# Editing a minibinder against a DUF4065 domain protein

A surface that mixes helices with loops, and greasy side chains with charged ones, poses an awkward problem: a binder must cover the nonpolar parts while compensating the polar groups for the water they lose. Here that surface belongs to a DUF4065 domain-containing protein from a Chloroflexota bacterium, and the binder has 65 residues. Nothing is measured; all structures and outcomes are computed predictions.

Target sequence: MLDHASNAEAPVANPAAFNRRKFRELLIHVAAESEDDIRFGVTKLNTILYCSDLKAFAILGCAITGATYRKRDRGPVPEELPAVLREMEAEGEIERVEQRDLNLLLKRVVPLRAPDLSVFSARELEIVDRVILEMSTLDAAQSRLLSHLIVSWRIAGYDEVIPYHSAYISDRRPTHRELVERGLAPAPW

Starting binder: MFDPELFKAIFEKLKKRLGEELKNGDDGESKSSIRQYLESIKQDYKEKTGLSTDFLDALIDELFR

A model of the two together, with the target as the first chain:
């Protein structure tokens, strides 16, 4: 009875339309800006895309690419990524390589052309480039980025769509000073 | 575009997950710390939307009754 009617919470619809052209150009941009990062692989690519889209949704009111992100073992994964990578590889725009030189198996996307940045607004690029910079300081920055959006991650079950609207809820706990200023804790003085 | 119904659904999921963590005691969270966090989120909602927080108040009270 796999099709039994479920009272499970309805999936949160992705409110943004997927923009394939922006997704392809953003993928090239992120890969190009990360060429010198020896730990850059598909997992980090996915995290940068995820954080960029959710931050844009929270700050600008709309996602950059509108990709649909699902919770997987190694982090958030855009549903559109496998098909887009196959298309871009077939068109000679990227190359996919494996690196084992660092006693790690990394699947890297190597860009074979420059991105067309004219498809992005200045505000979109500011968000993306900040996320890339934060990720450039490896374990600490990666932990901080994931922690910043942890509400999005925590509320999604395995293989569920991570809802864009969860980007409005910060998982940063308020400081005592902030609580006092808001009348949610007594002043220590 | 901010959607209050989606926010309510997400807030309810968060409340449920935090309630499970509190009941299990594994994360070291206190009831007052979780309440302060949820109240802070409620205040952010009020400031962003200007809408009534009655449903958020009810959800928070339900957790700490």
């Amino acid at each position: 009875m796999l099709d039994h009617a479920s009272n499970a919470e309805a999936p949160v619809a992705n409110p943004a339309a997927f923009n394939r052209r922006k997704f392809r150009e953003l993928l090239i941009h992120v890969a190009a800006e990360s060429e010198d990062d020896i730990r850059f692989g598909v997992t980090k690519l996915n995290t940068i895309l995820y954080c960029s889209d959710l931050k844009a949704f929270a700050i600008l009111g709309c996602a950059i690419t509108g990709a649909t992100y699902r919770k997987r073992d190694r982090g958030p994964v855009p549903e559109e990524l496998p098909a887009v990578l196959r298309e871009m590889e077939a068109e000679g725009e990227i190359e996919r390589v494996e690196q084992r030189d660092l006693n790690l198996l990394l699947k890297r996307v190597v860009p074979l052309r420059a991105p067309d940045l004219s498809v992005f607004s200045a505000r979109e690029l500011e968000i993306v480039d900040r996320v890339i910079l934060e990720m450039s300081t490896l374990d600490a920055a990666q932990s901080r980025l994931l922690s910043h959006l942890i509400v999005s991650w925590r509320i999604a079950g395995y293989d569920e769509v991570i809802p864009y609207h969860s980007a409005y809820i910060s998982d940063r706990r308020p400081t005592h000073r902030e609580l006092v200023e808001r009348g949610l804790a007594p002043a220590p003085w | 575009m901010f959607d209050p119904e989606l926010f309510k659904a997400i807030f309810e999921k968060l409340k449920k997950r935090l309630g499970e963590e509190l009941k299990n005691g594994d994360d070291g969270e206190s009831k007052s710390s979780i309440r302060q966090y949820l109240e802070s989120i409620k205040q952010d909602y009020k400031e962003k939307t200007g809408l009534s927080t009655d449903f958020l108040d009810a959800l928070i009270d339900e957790l700490f009754r």

Each mutant is made from the parent sequence, meaning the best design so far. Residues numbered above 65 are the target's, and lower numbers are the binder's unless stated. The starting binder cannot be placed on the target with confidence.

## Glutamate 29 to isoleucine, glutamate 39 to aspartate

Neither glutamate has an assignable partner at the start. Making one nonpolar and shortening the other is predicted to weaken binding. Placement stays uncertain, so contacts offer no explanation.

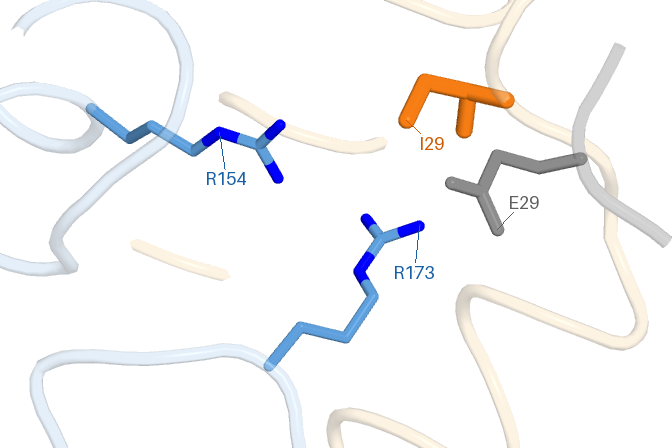
Glutamate 29 to isoleucine, old side chain gray and new orange, with target Arg154 and Arg173 in blue. Throughout, dashed lines are the polar contacts of just the one model drawn; some don't hold up in repeat predictions, and the text doesn't count them.

## Leucine 14 to alanine, serine 40 to alanine

Leu14 sits in the first helix and Ser40 in the second, both without known contacts. The binder bearing two alanines underperforms the parent sequence in the prediction. Again there is no reliable complex to interpret.

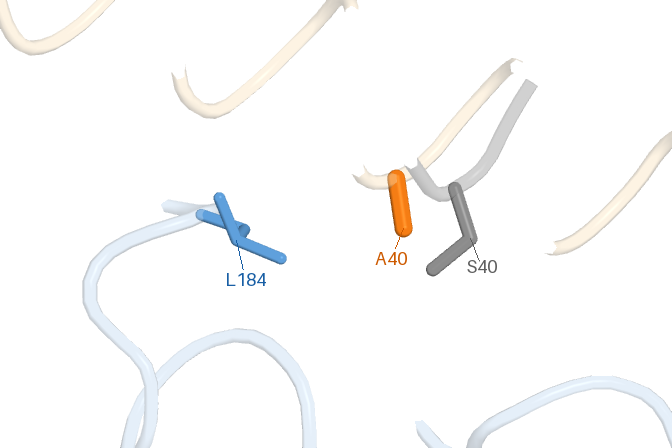
Serine 40 to alanine, with target Leu184.

## Aspartate 3 to histidine, tyrosine 37 to arginine

These edits remove an acid from the opening loop and an aromatic ring from the second helix, neither with a defined partner. The mutant is expected to bind more loosely. It remains unplaced, leaving the cause open.

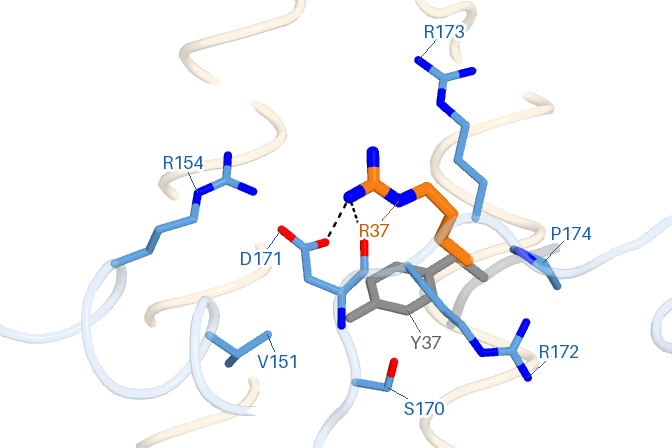
Tyrosine 37 to arginine, with target Val151, Arg154 and Ser170 through Pro174.

## Methionine 1 to glycine, lysine 48 to arginine

Met1 begins the chain and Lys48 lies in the second helix, with contacts likewise unknown. Together the edits greatly strengthen predicted binding, and this mutant becomes the parent sequence.

A defined complex appears, with the Gly1 backbone hydrogen-bonded to target His165 and Arg48 lying against Tyr168. A flat guanidinium group may suit that ring, and glycine may let the terminus approach, but their contributions cannot be separated.

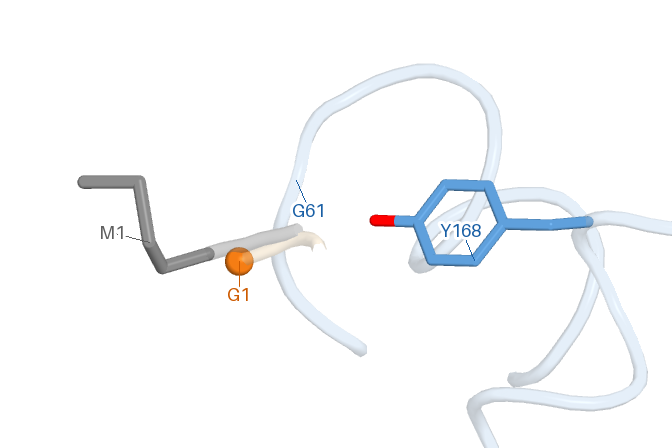
Methionine 1 to glycine, with target residues Gly61 and Tyr168.

## Glutamate 21 to tyrosine, serine 40 to glutamine

Glu21, in the first helix, forms a salt bridge with target Arg154, while Ser40 hydrogen-bonds to Arg182 through both backbone and side chain. The modelled mutant falls far behind the parent sequence. Its placement becomes uncertain, plausibly because polar anchors on both helices are disturbed at once.

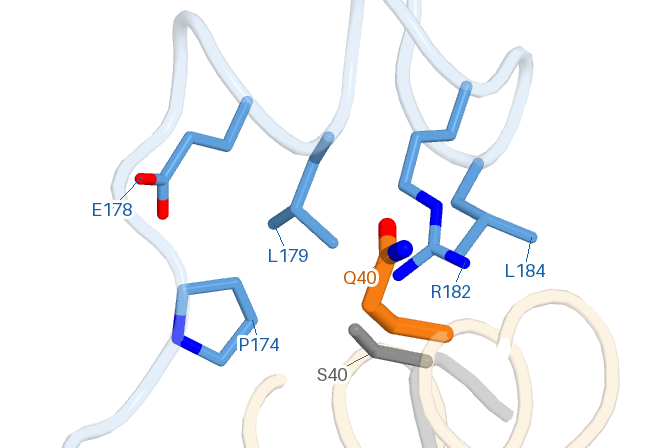
Serine 40 to glutamine, with target Pro174, Leu179 and Arg182.

## Aspartate 3 to serine, aspartate 44 to threonine

Asp3 rests on target His165 and hydrogen-bonds to it through the backbone; Asp44, in the second helix, pairs with Arg182. With both acids gone, the binder is predicted to hold far more loosely. No dependable complex remains. Threonine cannot form the salt bridge, a likely cost, though the loop edit may contribute.

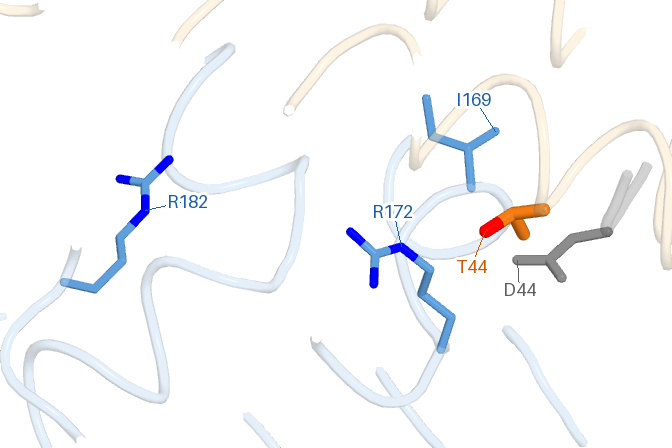
Aspartate 44 to threonine, with target Ile169, Arg172 and Arg182.

## Phenylalanine 2 to tyrosine, isoleucine 41 to valine

Phe2, in the opening loop, leans on target Tyr168, and Ile41, in the second helix, on Ile169. These conservative edits weaken computed binding. Both new residues keep those partners, but Phe7 loses contact with Tyr168, suggesting that this nonpolar cluster is sensitive to small changes in shape.

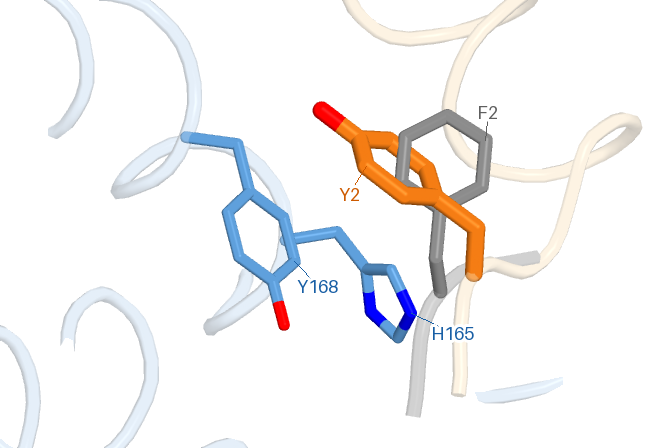
Phenylalanine 2 to tyrosine, with target His165 and Tyr168.

## Phenylalanine 7 to leucine, arginine 48 to lysine

Phe7, in the first helix, covers target Tyr168 and Ile169, and Arg48 also meets Tyr168. The binder bearing leucine and lysine is predicted to do far worse than the parent sequence. It has no settled position, perhaps because Tyr168 loses two planar neighbours together.

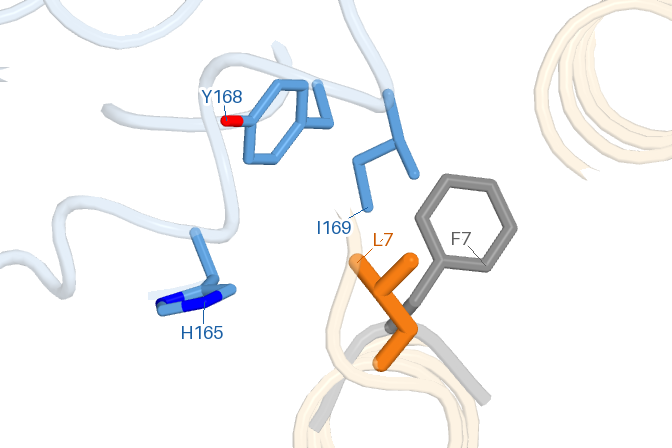
Phenylalanine 7 to leucine, with target His165, Tyr168 and Ile169.

## Glutamine 36 to threonine, aspartate 44 to glutamine

Gln36, in the second helix, touches target Leu179 and hydrogen-bonds to the Leu184 backbone; Asp44 bridges to Arg182. Much looser binding is expected for this mutant, and it cannot be reliably placed. Neutralizing Asp44 is again a suspect, although again it is not the only edit.

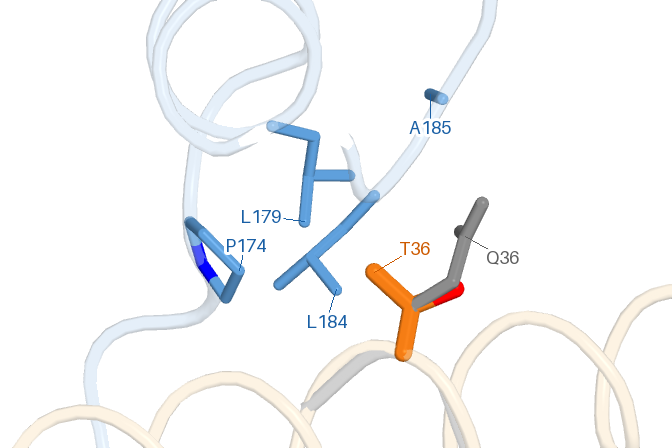
Glutamine 36 to threonine, with target Leu179, Leu184 and Ala185.

## Glutamine 36 to arginine, tyrosine 37 to asparagine

Gln36 meets target Leu179 and Leu184, while Tyr37 lies along Arg173 and Pro174 and hydrogen-bonds to the Ser170 backbone. Replacing both sharply weakens modelled binding, and the complex loses definition. Asparagine probably cannot match tyrosine's reach or surface, and the added arginine may be unwelcome near an arginine-rich stretch.

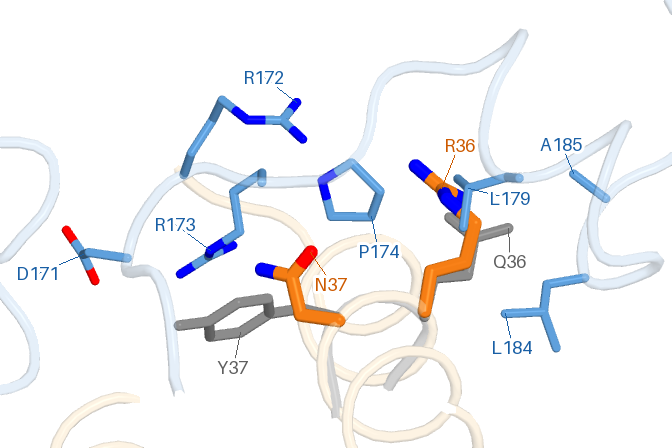
Tyrosine 37 to asparagine and glutamine 36 to arginine, with target Arg173, Pro174, Leu179 and Leu184.

## Leucine 6 to lysine

Leu6, early in the first helix, sits against target His165. The binder bearing lysine outperforms the parent sequence in the prediction, and the edit is carried forward.

Lys6 still touches His165. Gly1 and Asp3 release that histidine, Asp3 shifts to Tyr168, and Phe11 reaches Ile169. Lysine's methylenes may preserve the packing while its charged tip better tolerates water.

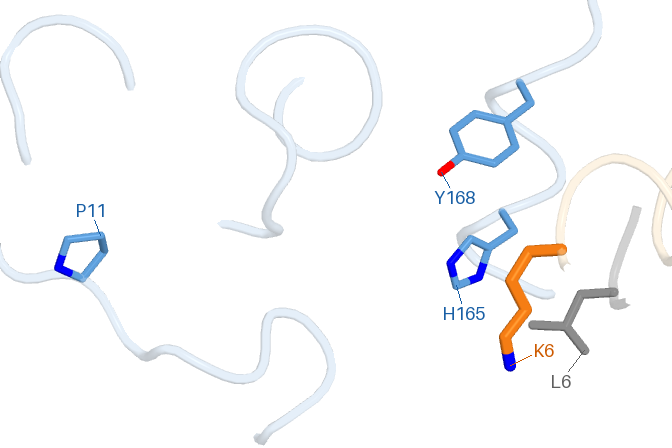
Leucine 6 to lysine, with target residues Pro11, His165 and Tyr168.

## Serine 40 to glutamate, glutamate 47 to lysine

Ser40 fits against target Pro174 and hydrogen-bonds to Arg182, which also pairs with Glu47 two turns along. The mutant is predicted to bind far more loosely.

Neither new residue holds a consistent contact, and Gln36, Glu39 and Gln43 lose interactions with Leu184 or Arg182. Charge reversal at 47, crowding at 40, or both could displace this helix.

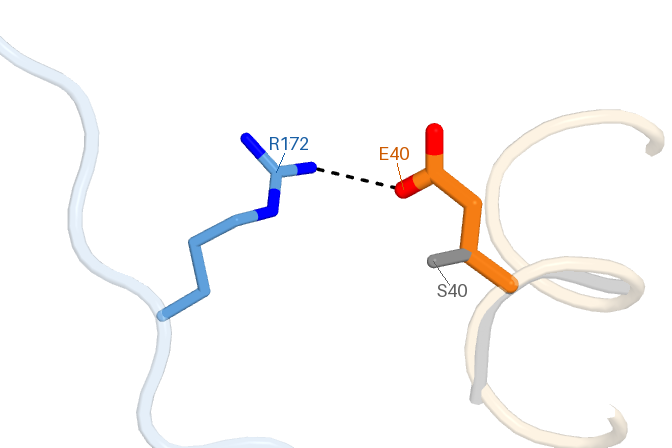
Serine 40 to glutamate, with target Arg172.

## Isoleucine 10 to alanine

Ile10, in the first helix, nestles among target Ile155, His165, Ser166 and Ile169. Cutting it back to alanine weakens predicted binding. Ala10 reaches only Ser166, Phe11 leaves Ile169, and Asp3 returns from Tyr168 to His165. A lone methyl group probably leaves this space underfilled.

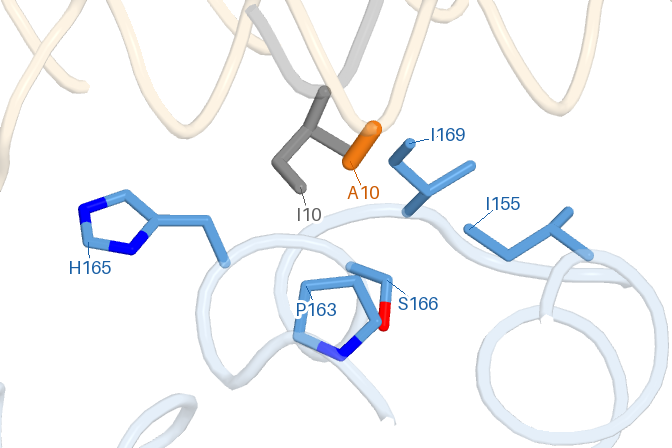
Isoleucine 10 to alanine, with target Ile155, His165, Ser166 and Ile169.

## Leucine 14 to proline

Leu14 only grazes target Arg154, Ile155 and Ile169. The proline mutant is computed to fare far worse than the parent sequence and has no trustworthy placement. Proline lacks a backbone amide hydrogen, so distortion of the first helix is a likelier cause than the loss of such light contacts.

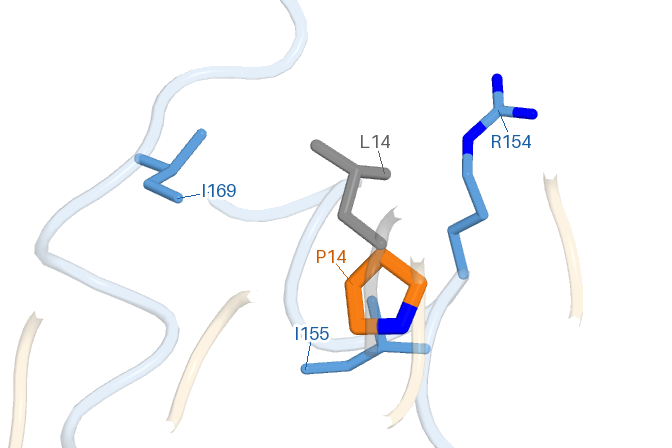
Leucine 14 to proline, with target Arg154, Ile155 and Ile169.

## Isoleucine 10 to valine, phenylalanine 55 to arginine

Ile10 contacts target Ile155, His165, Ser166 and Ile169, whereas Phe55, in the third helix, has no lasting target partner. The mutant is expected to bind more tightly, and both edits are kept.

Val10 trades Ile169 for Pro163. Gly1 makes a backbone-to-backbone hydrogen bond with target Gly61, and both Gly1 and Asp3 bond to His165 again; Asp3 leaves Tyr168 and Phe11 leaves Ile169. Valine may keep the branched bulk that alanine lacks while fitting differently from isoleucine. Arg55 makes no regular contact, but could help indirectly.

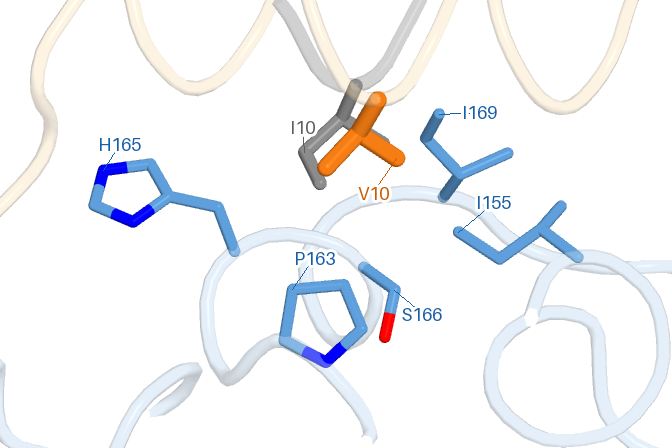
Isoleucine 10 to valine, with target Ile155, Pro163, His165 and Ser166.

## Arginine 48 to methionine

Arg48 lies against target Tyr168. Methionine here weakens modelled binding. It merely brushes the ring, although Val10 gains contact with Ile169. This single edit supports the inference that Tyr168 prefers a flat cation to a flexible nonpolar chain.

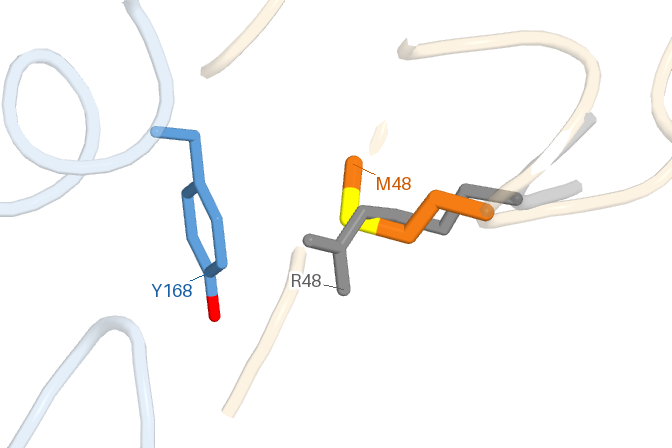
Arginine 48 to methionine, with target Tyr168.

## Lysine 6 to asparagine, lysine 13 to tyrosine

These first-helix lysines rest on target His165 and Ile155, respectively. The mutant is predicted to bind much more loosely, and its position is unresolved. Asparagine may be too short or tyrosine too bulky, but the pair does not distinguish these causes.

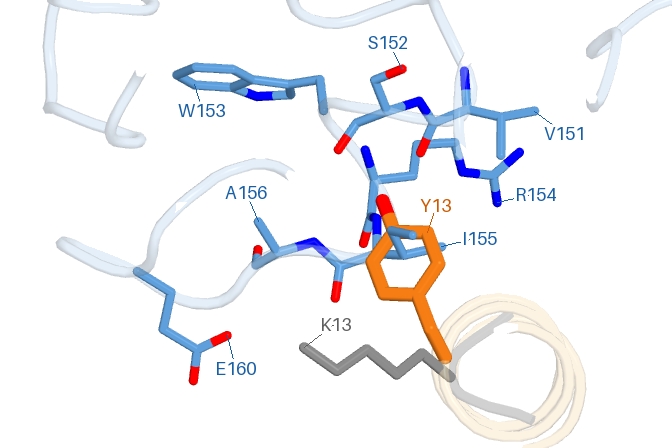
Lysine 13 to tyrosine, with target Arg154, Ile155 and Glu160.

## Arginine 17 to valine, glutamine 36 to asparagine

Arg17, in the first helix, skims target Arg154, while Gln36 touches Leu179 and bonds to the Leu184 backbone. The binder bearing both edits is predicted to outperform the parent sequence, and replaces it.

Val17 settles against Arg154, and Tyr37 gains Asp171. Asn36 keeps Leu179 but gives up the Leu184 bond; Glu39 also leaves Leu184, and Ser40 loses its backbone bond to Arg182. Relief of repulsion between the two arginines is a plausible benefit, though neither edit is tested alone.

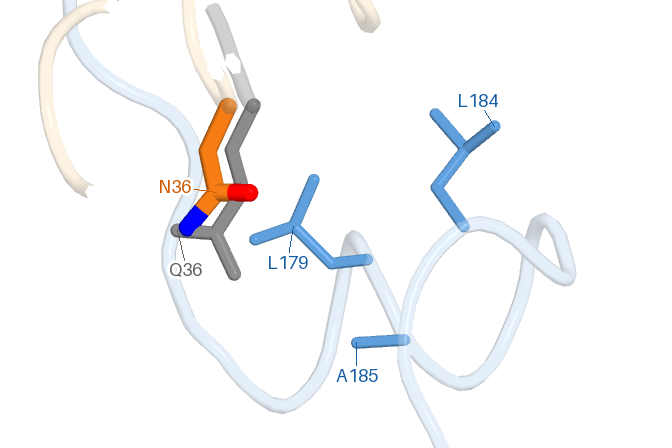
Glutamine 36 to asparagine, with target Leu179, Leu184 and Ala185.

## The accumulated edits and what the target wants

This last mutant is the best overall, with a confidently modelled interface and far better predicted binding than the start. It carries Gly1, Lys6, Val10, Val17, Asn36, Arg48 and Arg55.

Final binder: GFDPEKFKAVFEKLKKVLGEELKNGDDGESKSSIRNYLESIKQDYKERTGLSTDRLDALIDELFR

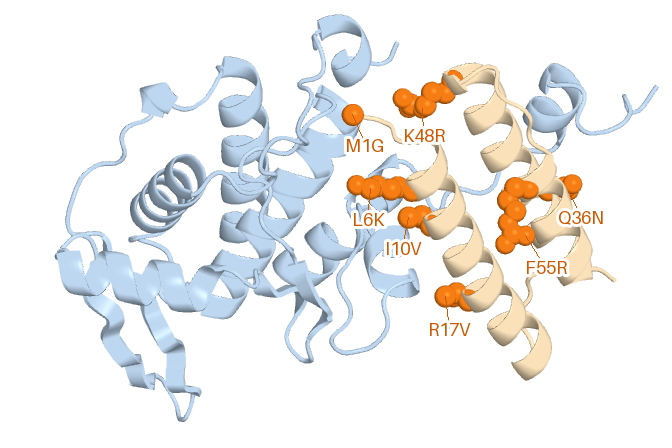
The final complex, target pale blue and binder pale orange, with side chains that differ from the start as orange spheres.

The predictions favor close packing around target Ile155, His165, Tyr168 and Ile169. The binder supplies it with phenylalanines at 2 and 7, branched nonpolar residues at 10, 14 and 41, long lysines at 6 and 13, and arginine at 48 beside Tyr168. Backbone hydrogen bonds from Gly1 and Asp3 secure the opening loop.

Around that centre, they favor complementing the target's arginines. Glu21 and an uncharged Val17 meet Arg154; Glu29 and the Tyr37 ring meet Arg173; and a small polar Ser40 joins the acids Asp44 and Glu47 at Arg182.

They disfavor proline within the first helix, alanine at 10 and methionine at 48. Removing the acids that face target arginines, enlarging Ser40, or losing the rings at 7 and 37 also looks costly, though that advice rests on paired edits and is less certain.